# Side-chain replacements in a minibinder against a bacterial DUF3127 protein

A tryptophan on a β-strand is the most distinctive residue of this site on a bacterial DUF3127 domain-containing protein, where it is joined by phenylalanines and several basic side chains. The binder is a helical miniprotein of 93 residues. All structures and binding effects described here are computed, not measured.

Target sequence: MQITGKLHAIFETKQITERFQKREFVVETAENPSYPQMVLFQLTGDRCQNIDPYKLGDNVTVEFNVRGREWQSPSGEIKYFNSLDAWTVTSDSDSATEQPTFEAEMPWPENEDVPF

Starting binder sequence: SRIAVEKAFNGLLKLVRSGDEEKARLLIEAIEYEFPGDDLGDRFYNFYFDLQARGIRSEKRVRREFMRFLRSISRRKRRRFVRVMVDFFRRVN

Structure prediction before any mutation:
Amino acid sequence: MQITGKLHAIFETKQITERFQKREFVVETAENPSYPQMVLFQLTGDRCQNIDPYKLGDNVTVEFNVRGREWQSPSGEIKYFNSLDAWTVTSDSDSATEQPTFEAEMPWPENEDVPF
Amino acid sequence: SRIAVEKAFNGLLKLVRSGDEEKARLLIEAIEYEFPGDDLGDRFYNFYFDLQARGIRSEKRVRREFMRFLRSISRRKRRRFVRVMVDFFRRVN
């Protein structure tokens, strides 16, 4: 999936474990200028640096996957958490950023093989 | 090692007693990231939720349940799982 919009916010990278880091950013959607939406994305692992070439106000295209999880609280309440897991960020004027190859399918985020 | 298991347990005990849902969710996310394509994240979620639902908070009881959970994990995964927990609790206060 992809959206295009203006970089509204870029947050600090959070190091969770040695191999797992997260970086959040917000895109204001350009597709409905009368009704802008603030869309939260996250980058994980080595992909956290993919936002480094861009600054607030830049017009970017984000390619992402939707992830979701059910969570049951101790009170028995069931909650659902979604994330938009970005893997590429590009710009209209961007000729200096290396882009992943999208020949057939976009890859899922991967960090390690199954332990053996 | 015994030291790593004890550190993981101490972190878990503090997490259980605090009831910090955000931190618990982040730990589960880290397990899922570190064990891709494995059900260990779901199994830890069920384990942690069971402790919370049953109100198990004492050091003795949390330790007993944690050791039981560790024994349910294959030996190959157990060492890495414990390291992930220790690393998480060291970095995420």

In the starting model, binder helix 2 spans the site from target Trp71 to Phe20. Helix 3 meets the target strand around Arg69, and helix 5 covers the target loop around Ile16. Each design is made from, and compared with, the parent sequence, meaning the best binder so far.

Design 1. With asparagine in place of Arg25 and leucine in place of Phe49, the binder is predicted to bind better. Asn25 keeps the packing against target Trp71 and Phe81 and adds a hydrogen bond to Trp71. Position 49 shifts from target Gln72 to the same tryptophan. Closer engagement of the indole may explain the gain, and both replacements are carried forward.

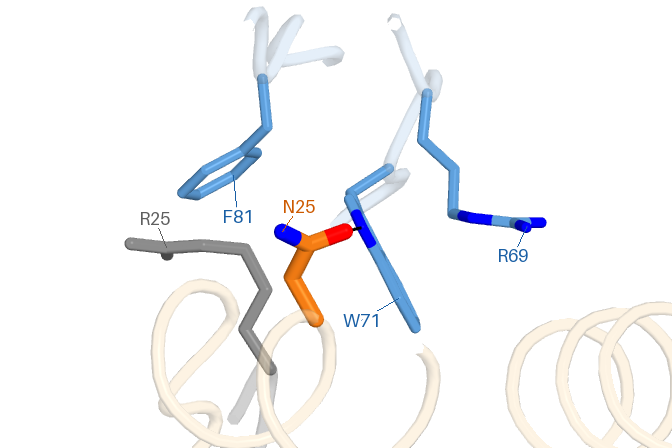
Asparagine in place of Arg25 near target Arg69, Trp71 and Phe81, with the old side chain gray, the new one orange and target residues blue. These views use one predicted model apiece and draw its polar contacts as dashes; only those that persist from model to model count as bonds in the text.

Design 2. Valine in place of Glu21 and methionine in place of Phe88 leave predicted affinity about the same. Val21 still touches target Trp71 and Phe81 but gives up the salt bridge to Lys79, while Met88 reaches target Thr17 as well as Ile16. Losses and gains may cancel, and the parent sequence stays.

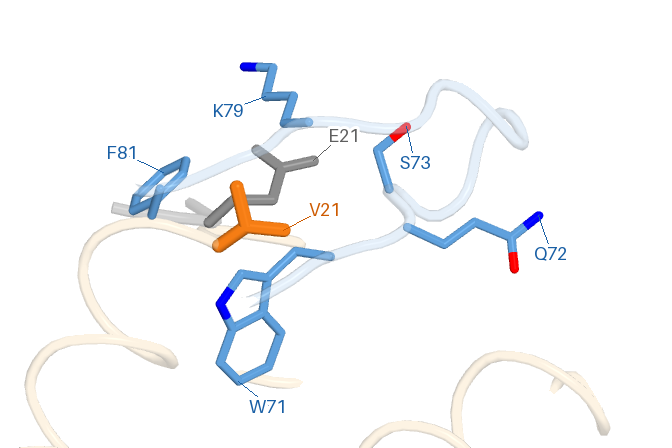
Valine in place of Glu21, with target Trp71, Lys79 and Phe81.

Design 3. Arginine in place of Glu21, with phenylalanine in place of Tyr45, underperforms in silico. Arg21 loses target Trp71 and the salt bridge to Lys79. Phe45 lacks the hydroxyl that bonded to the backbone of target Glu70. Binder Ala24 and Asn25 also stop packing against the tryptophan, suggesting a looser fit around it.

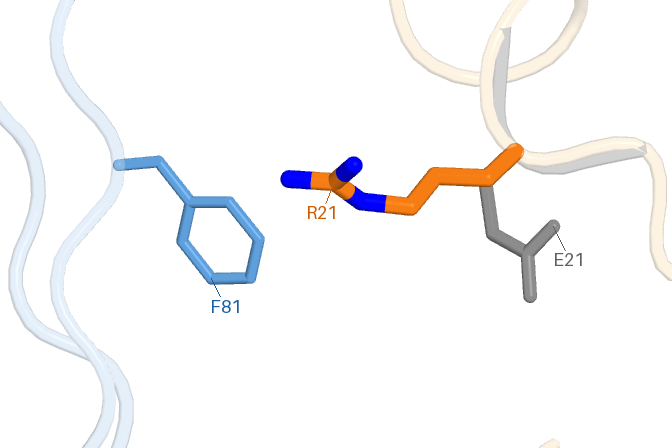
Arginine in place of Glu21 beside target Phe81, with the old binder laid onto the new pose.

Design 4. Valine in place of Ile28 and phenylalanine in place of Tyr48 are expected to enhance affinity. Position 28 still rests against target Arg69 and Trp71, and position 48 against Trp71, so the contacts do not explain the gain. Both replacements enter the parent sequence.

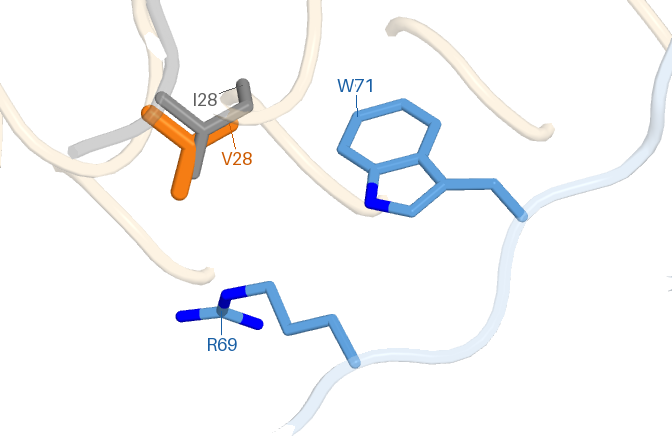
Valine in place of Ile28, with target Arg69 and Trp71.

Design 5. With tyrosine in place of Glu22, phenylalanine in place of Glu32 and aspartate in place of Tyr45, the modelled interface deteriorates sharply. Phe32 forfeits the salt bridges to target Arg67 and Arg69, and Tyr22 only grazes target Phe81. Asp45 pairs with target Arg69 but gives up Trp71 and the Glu70 backbone, apparently a poor exchange.

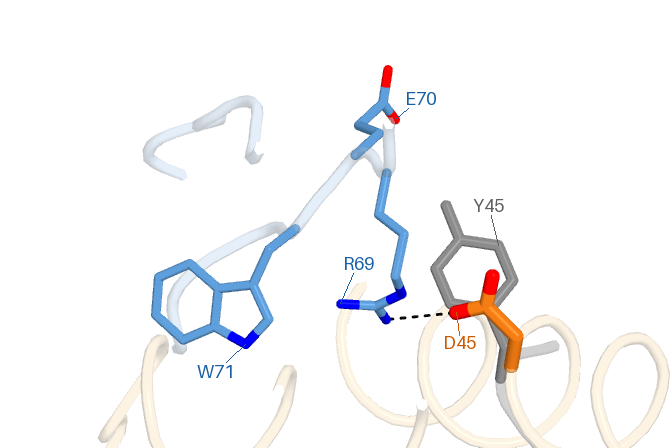
Aspartate in place of Tyr45, with target Arg69, Glu70 and Trp71.

Design 6. Glutamine in place of Tyr45 and lysine in place of Arg61 make little difference in silico and are not retained. Gln45 reproduces the tyrosine's contacts and adds a hydrogen bond to target Arg69, which suggests that a ring is dispensable here. Neither side chain at position 61 steadily touches the target.

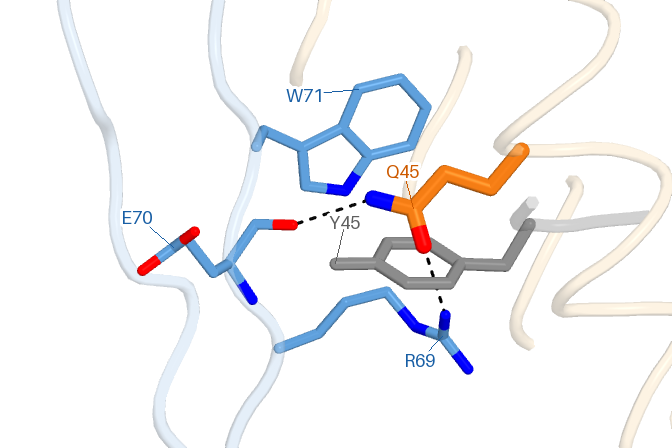
Glutamine in place of Tyr45, with target Arg69, Glu70 and Trp71.

Design 7. A binder with threonine in place of Glu29, leucine in place of Asp42 and methionine in place of Arg91 is predicted to bind far worse. Position 29 loses its salt bridge to target Lys22, and position 42 its bridge to Arg69, whereas Met91 keeps the loop packing. Removing acids from a basic surface is a likely cause, though no replacement is isolated.

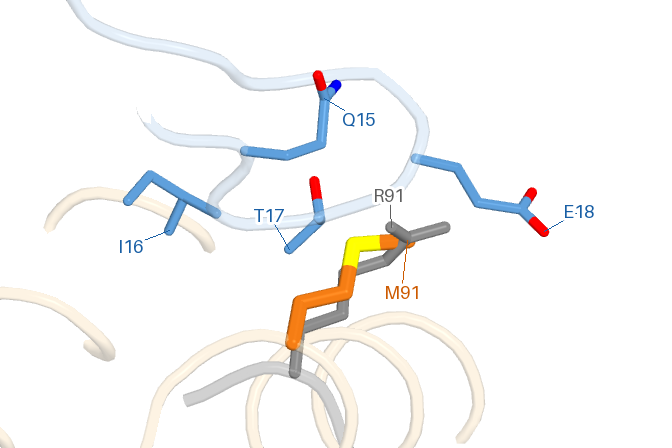
Methionine in place of Arg91, with target Gln15, Ile16, Thr17 and Glu18.

Design 8. Phenylalanine in place of Asn25 and histidine in place of Phe88 are expected to reduce affinity greatly. Phe25 cannot keep the hydrogen bond to target Trp71, and binder Glu21 loses packing nearby. His88 trades nonpolar contact with target Ile16 for a bond to its backbone. Either change could be responsible.

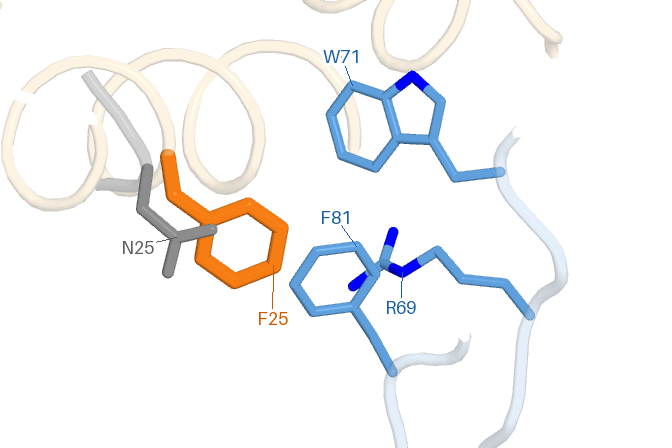
Phenylalanine in place of Asn25 near target Arg69, Trp71 and Phe81, with the old binder laid onto the new pose.

Design 9. The combination of aspartate in place of Lys14, leucine in place of Ala24 and threonine in place of Arg91 underperforms badly in silico. Position 14 stays off the interface, and Thr91 retains the loop contacts. Leu24 loses the alanine's contact with target Trp71, and binder Asn25 loses its hydrogen bond there, pointing to a disturbed fit around the indole.

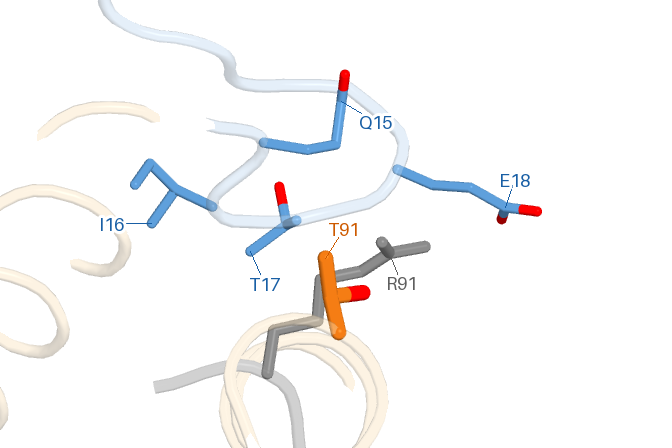
Threonine in place of Arg91, with target Gln15, Ile16, Thr17 and Glu18.

Design 10. With valine in place of Ser18 and leucine in place of Tyr33, the modelled interface deteriorates. Position 18 remains marginal beside target Pro74. Leu33 keeps target Phe20 but not Arg19 or Gly45, and binder Glu34 loses its contacts too. The broader tyrosine probably covers this patch better.

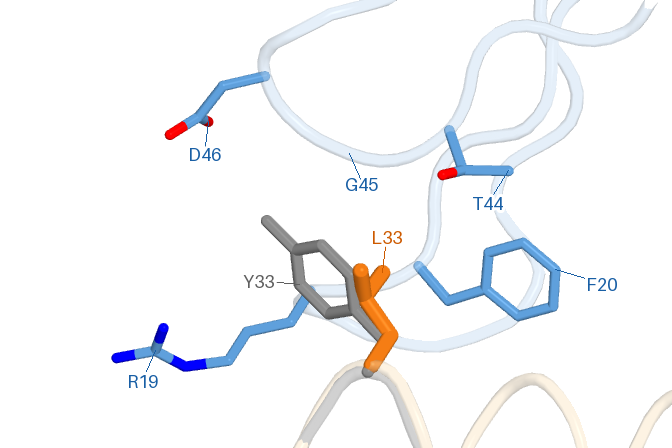
Leucine in place of Tyr33, with target Arg19, Phe20 and Gly45.

Design 11. Methionine in place of Glu21, with tryptophan in place of both Glu32 and Phe88, is expected to reduce affinity markedly. Met21 and Trp32 lie against the target but surrender the salt bridges to its Lys79, Arg67 and Arg69. Trp88 only brushes target Ile16, where phenylalanine packed. Added bulk seems not to compensate for lost charge pairing.

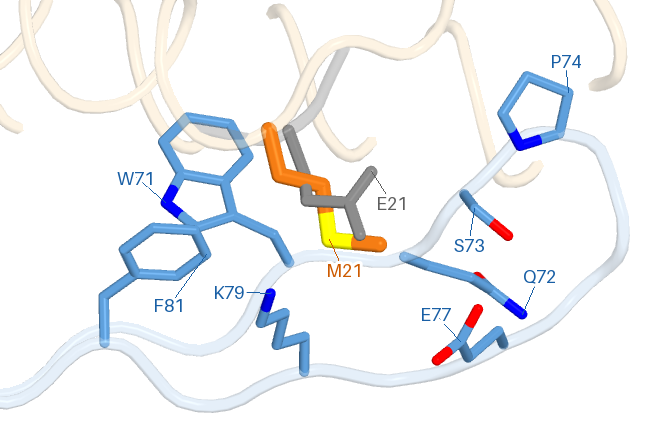
Methionine in place of Glu21, with target Trp71, Ser73, Lys79 and Phe81.

Design 12. Leucine in place of Tyr33, tyrosine in place of Glu34 and arginine in place of Tyr45 give a binder predicted to bind much worse. Leu33 again keeps only target Phe20, although Tyr34 adds a bond to the target Arg19 backbone. Arg45 brings positive charge near target Arg69, which loses its salt bridge to binder Asp42, so repulsion plausibly contributes.

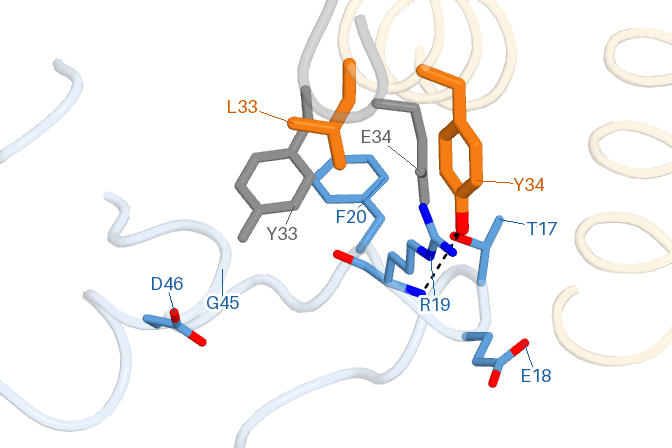
Tyrosine in place of Glu34 and leucine in place of Tyr33, with target Thr17, Arg19 and Phe20.

Design 13. With arginine in place of Leu49, tryptophan in place of Phe88 and glutamine in place of Arg91, the design underperforms in silico. Arg49 keeps target Trp71 and gains a salt bridge to Glu70, and Gln91 preserves the loop packing. However, Trp88 again makes scant contact, and hydrogen bonds to target Thr17 and Glu18 disappear, perhaps outweighing the new bridge.

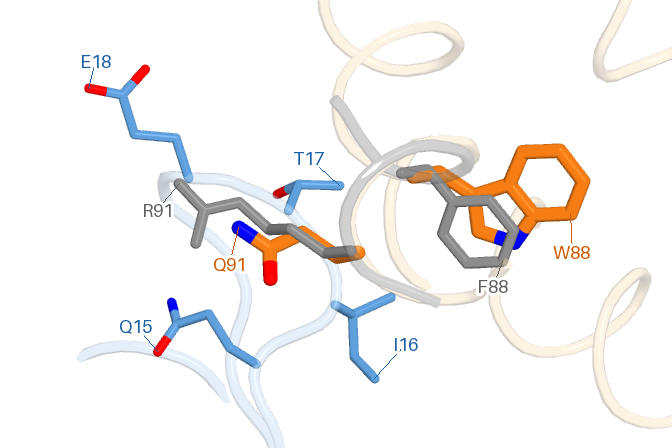
Glutamine in place of Arg91 and tryptophan in place of Phe88, with target Gln15 through Glu18.

Design 14. Given arginine in place of Ala24 and phenylalanine in place of Gln52, the modelled interface deteriorates severely. Arg24 still touches target Trp71, but binder Asn25 and Val28 each lose some packing, possibly displaced by the long, charged side chain. Phe52 exchanges a hydrogen bond to the target Gln72 backbone for a glancing contact with Pro74.

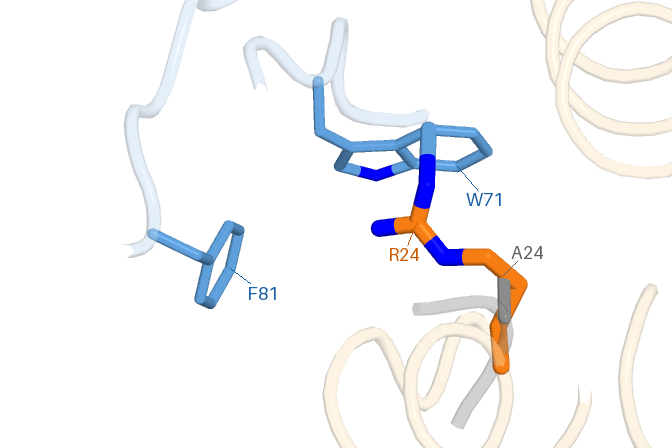
Arginine in place of Ala24, with target Trp71 and Phe81.

Design 15. A binder carrying tryptophan in place of Glu21, aspartate in place of Glu32 and glutamine in place of Tyr45 outperforms the parent sequence in silico. Trp21 loses the salt bridge to target Lys79 but keeps the earlier packing and extends it to Gln72. Asp32 still pairs with target Arg67 and Arg69, and Gln45 adds a hydrogen bond to Arg69. Since design 6 also had Gln45 and gained nothing, the other replacements may matter more, but neither is isolated. All three are carried forward.

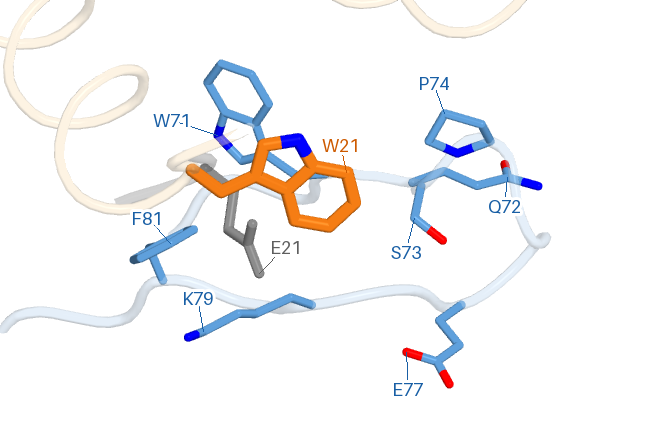
Tryptophan in place of Glu21, with target Trp71, Gln72, Ser73, Lys79 and Phe81.

Design 16. Methionine in place of both Asp32 and Phe48 is expected to reduce affinity. Met48 lies against target Trp71 as phenylalanine did, whereas Met32 loses the salt bridges and hardly reaches target Arg69. The missing charge is the likelier cause, consistent with designs 5 and 11.

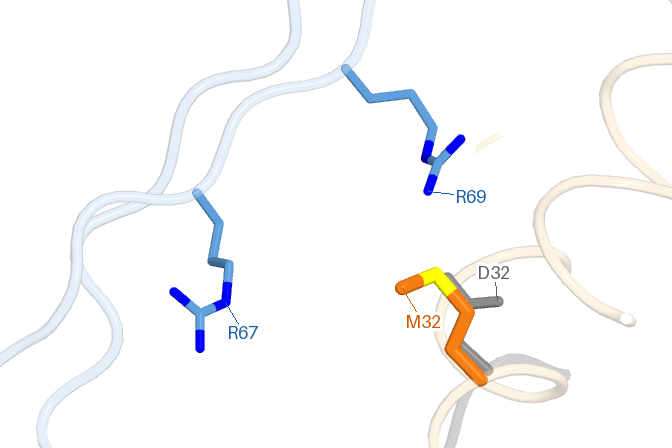
Methionine in place of Asp32, with target Arg67 and Arg69.

Design 17. With methionine in place of Ala24 and isoleucine in place of Leu49, predicted binding is essentially unchanged. Both positions still touch target Trp71, although binder Asp32 loses its bridge to target Arg67. Size alone therefore seems not to exclude a residue at position 24. Neither replacement is kept.

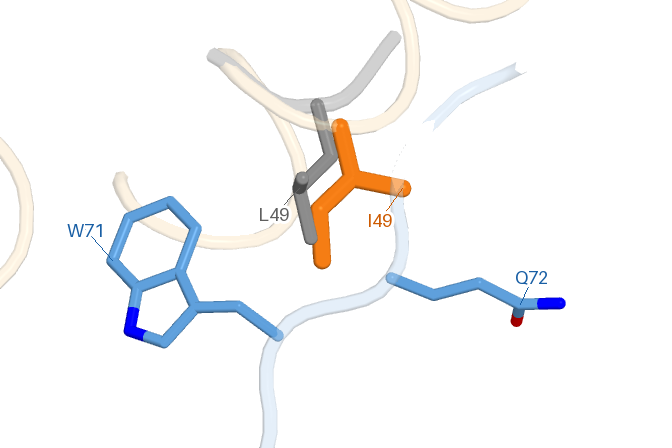
Isoleucine in place of Leu49, with target Trp71 and Gln72.

The best binder overall is design 15, which has a confidently modelled interface and is predicted to bind far better than the start. Its accumulated replacements are Trp21, Asn25, Val28, Asp32, Gln45, Phe48 and Leu49.

Final binder sequence: SRIAVEKAFNGLLKLVRSGDWEKANLLVEAIDYEFPGDDLGDRFQNFFLDLQARGIRSEKRVRREFMRFLRSISRRKRRRFVRVMVDFFRRVN

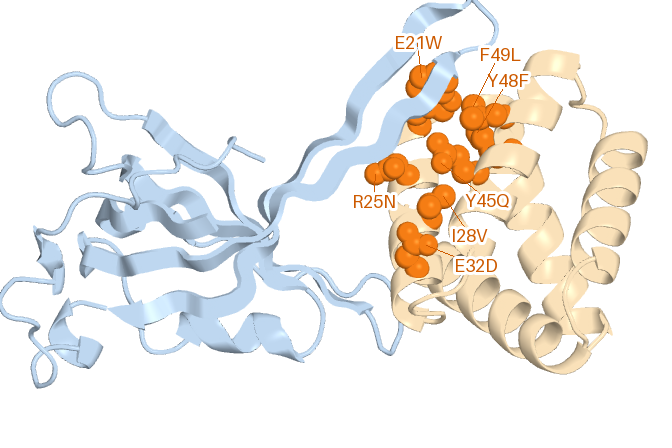
The final complex, with the target pale blue, the binder pale orange and side chains that differ from the start as orange spheres.

The predictions favor a binder that surrounds target Trp71, using nonpolar side chains at positions 24, 28, 48 and 49, a broad ring at 21 and a hydrogen-bonding asparagine at 25. At binder position 45, tyrosine or glutamine can both touch the tryptophan and bond to the target Glu70 backbone. They also favor acids at binder positions 29, 32 and 42, facing target Lys22, Arg67 and Arg69. Across the site, they prefer tyrosine at 33 over target Arg19 and Phe20, and phenylalanine or methionine at 88 against target Ile16.

The features to avoid are inferred from combined replacements. They include loss of those acids, arginine at binder positions 21, 24 or 45, phenylalanine at 25, leucine at 24 or 33, and tryptophan or histidine at 88.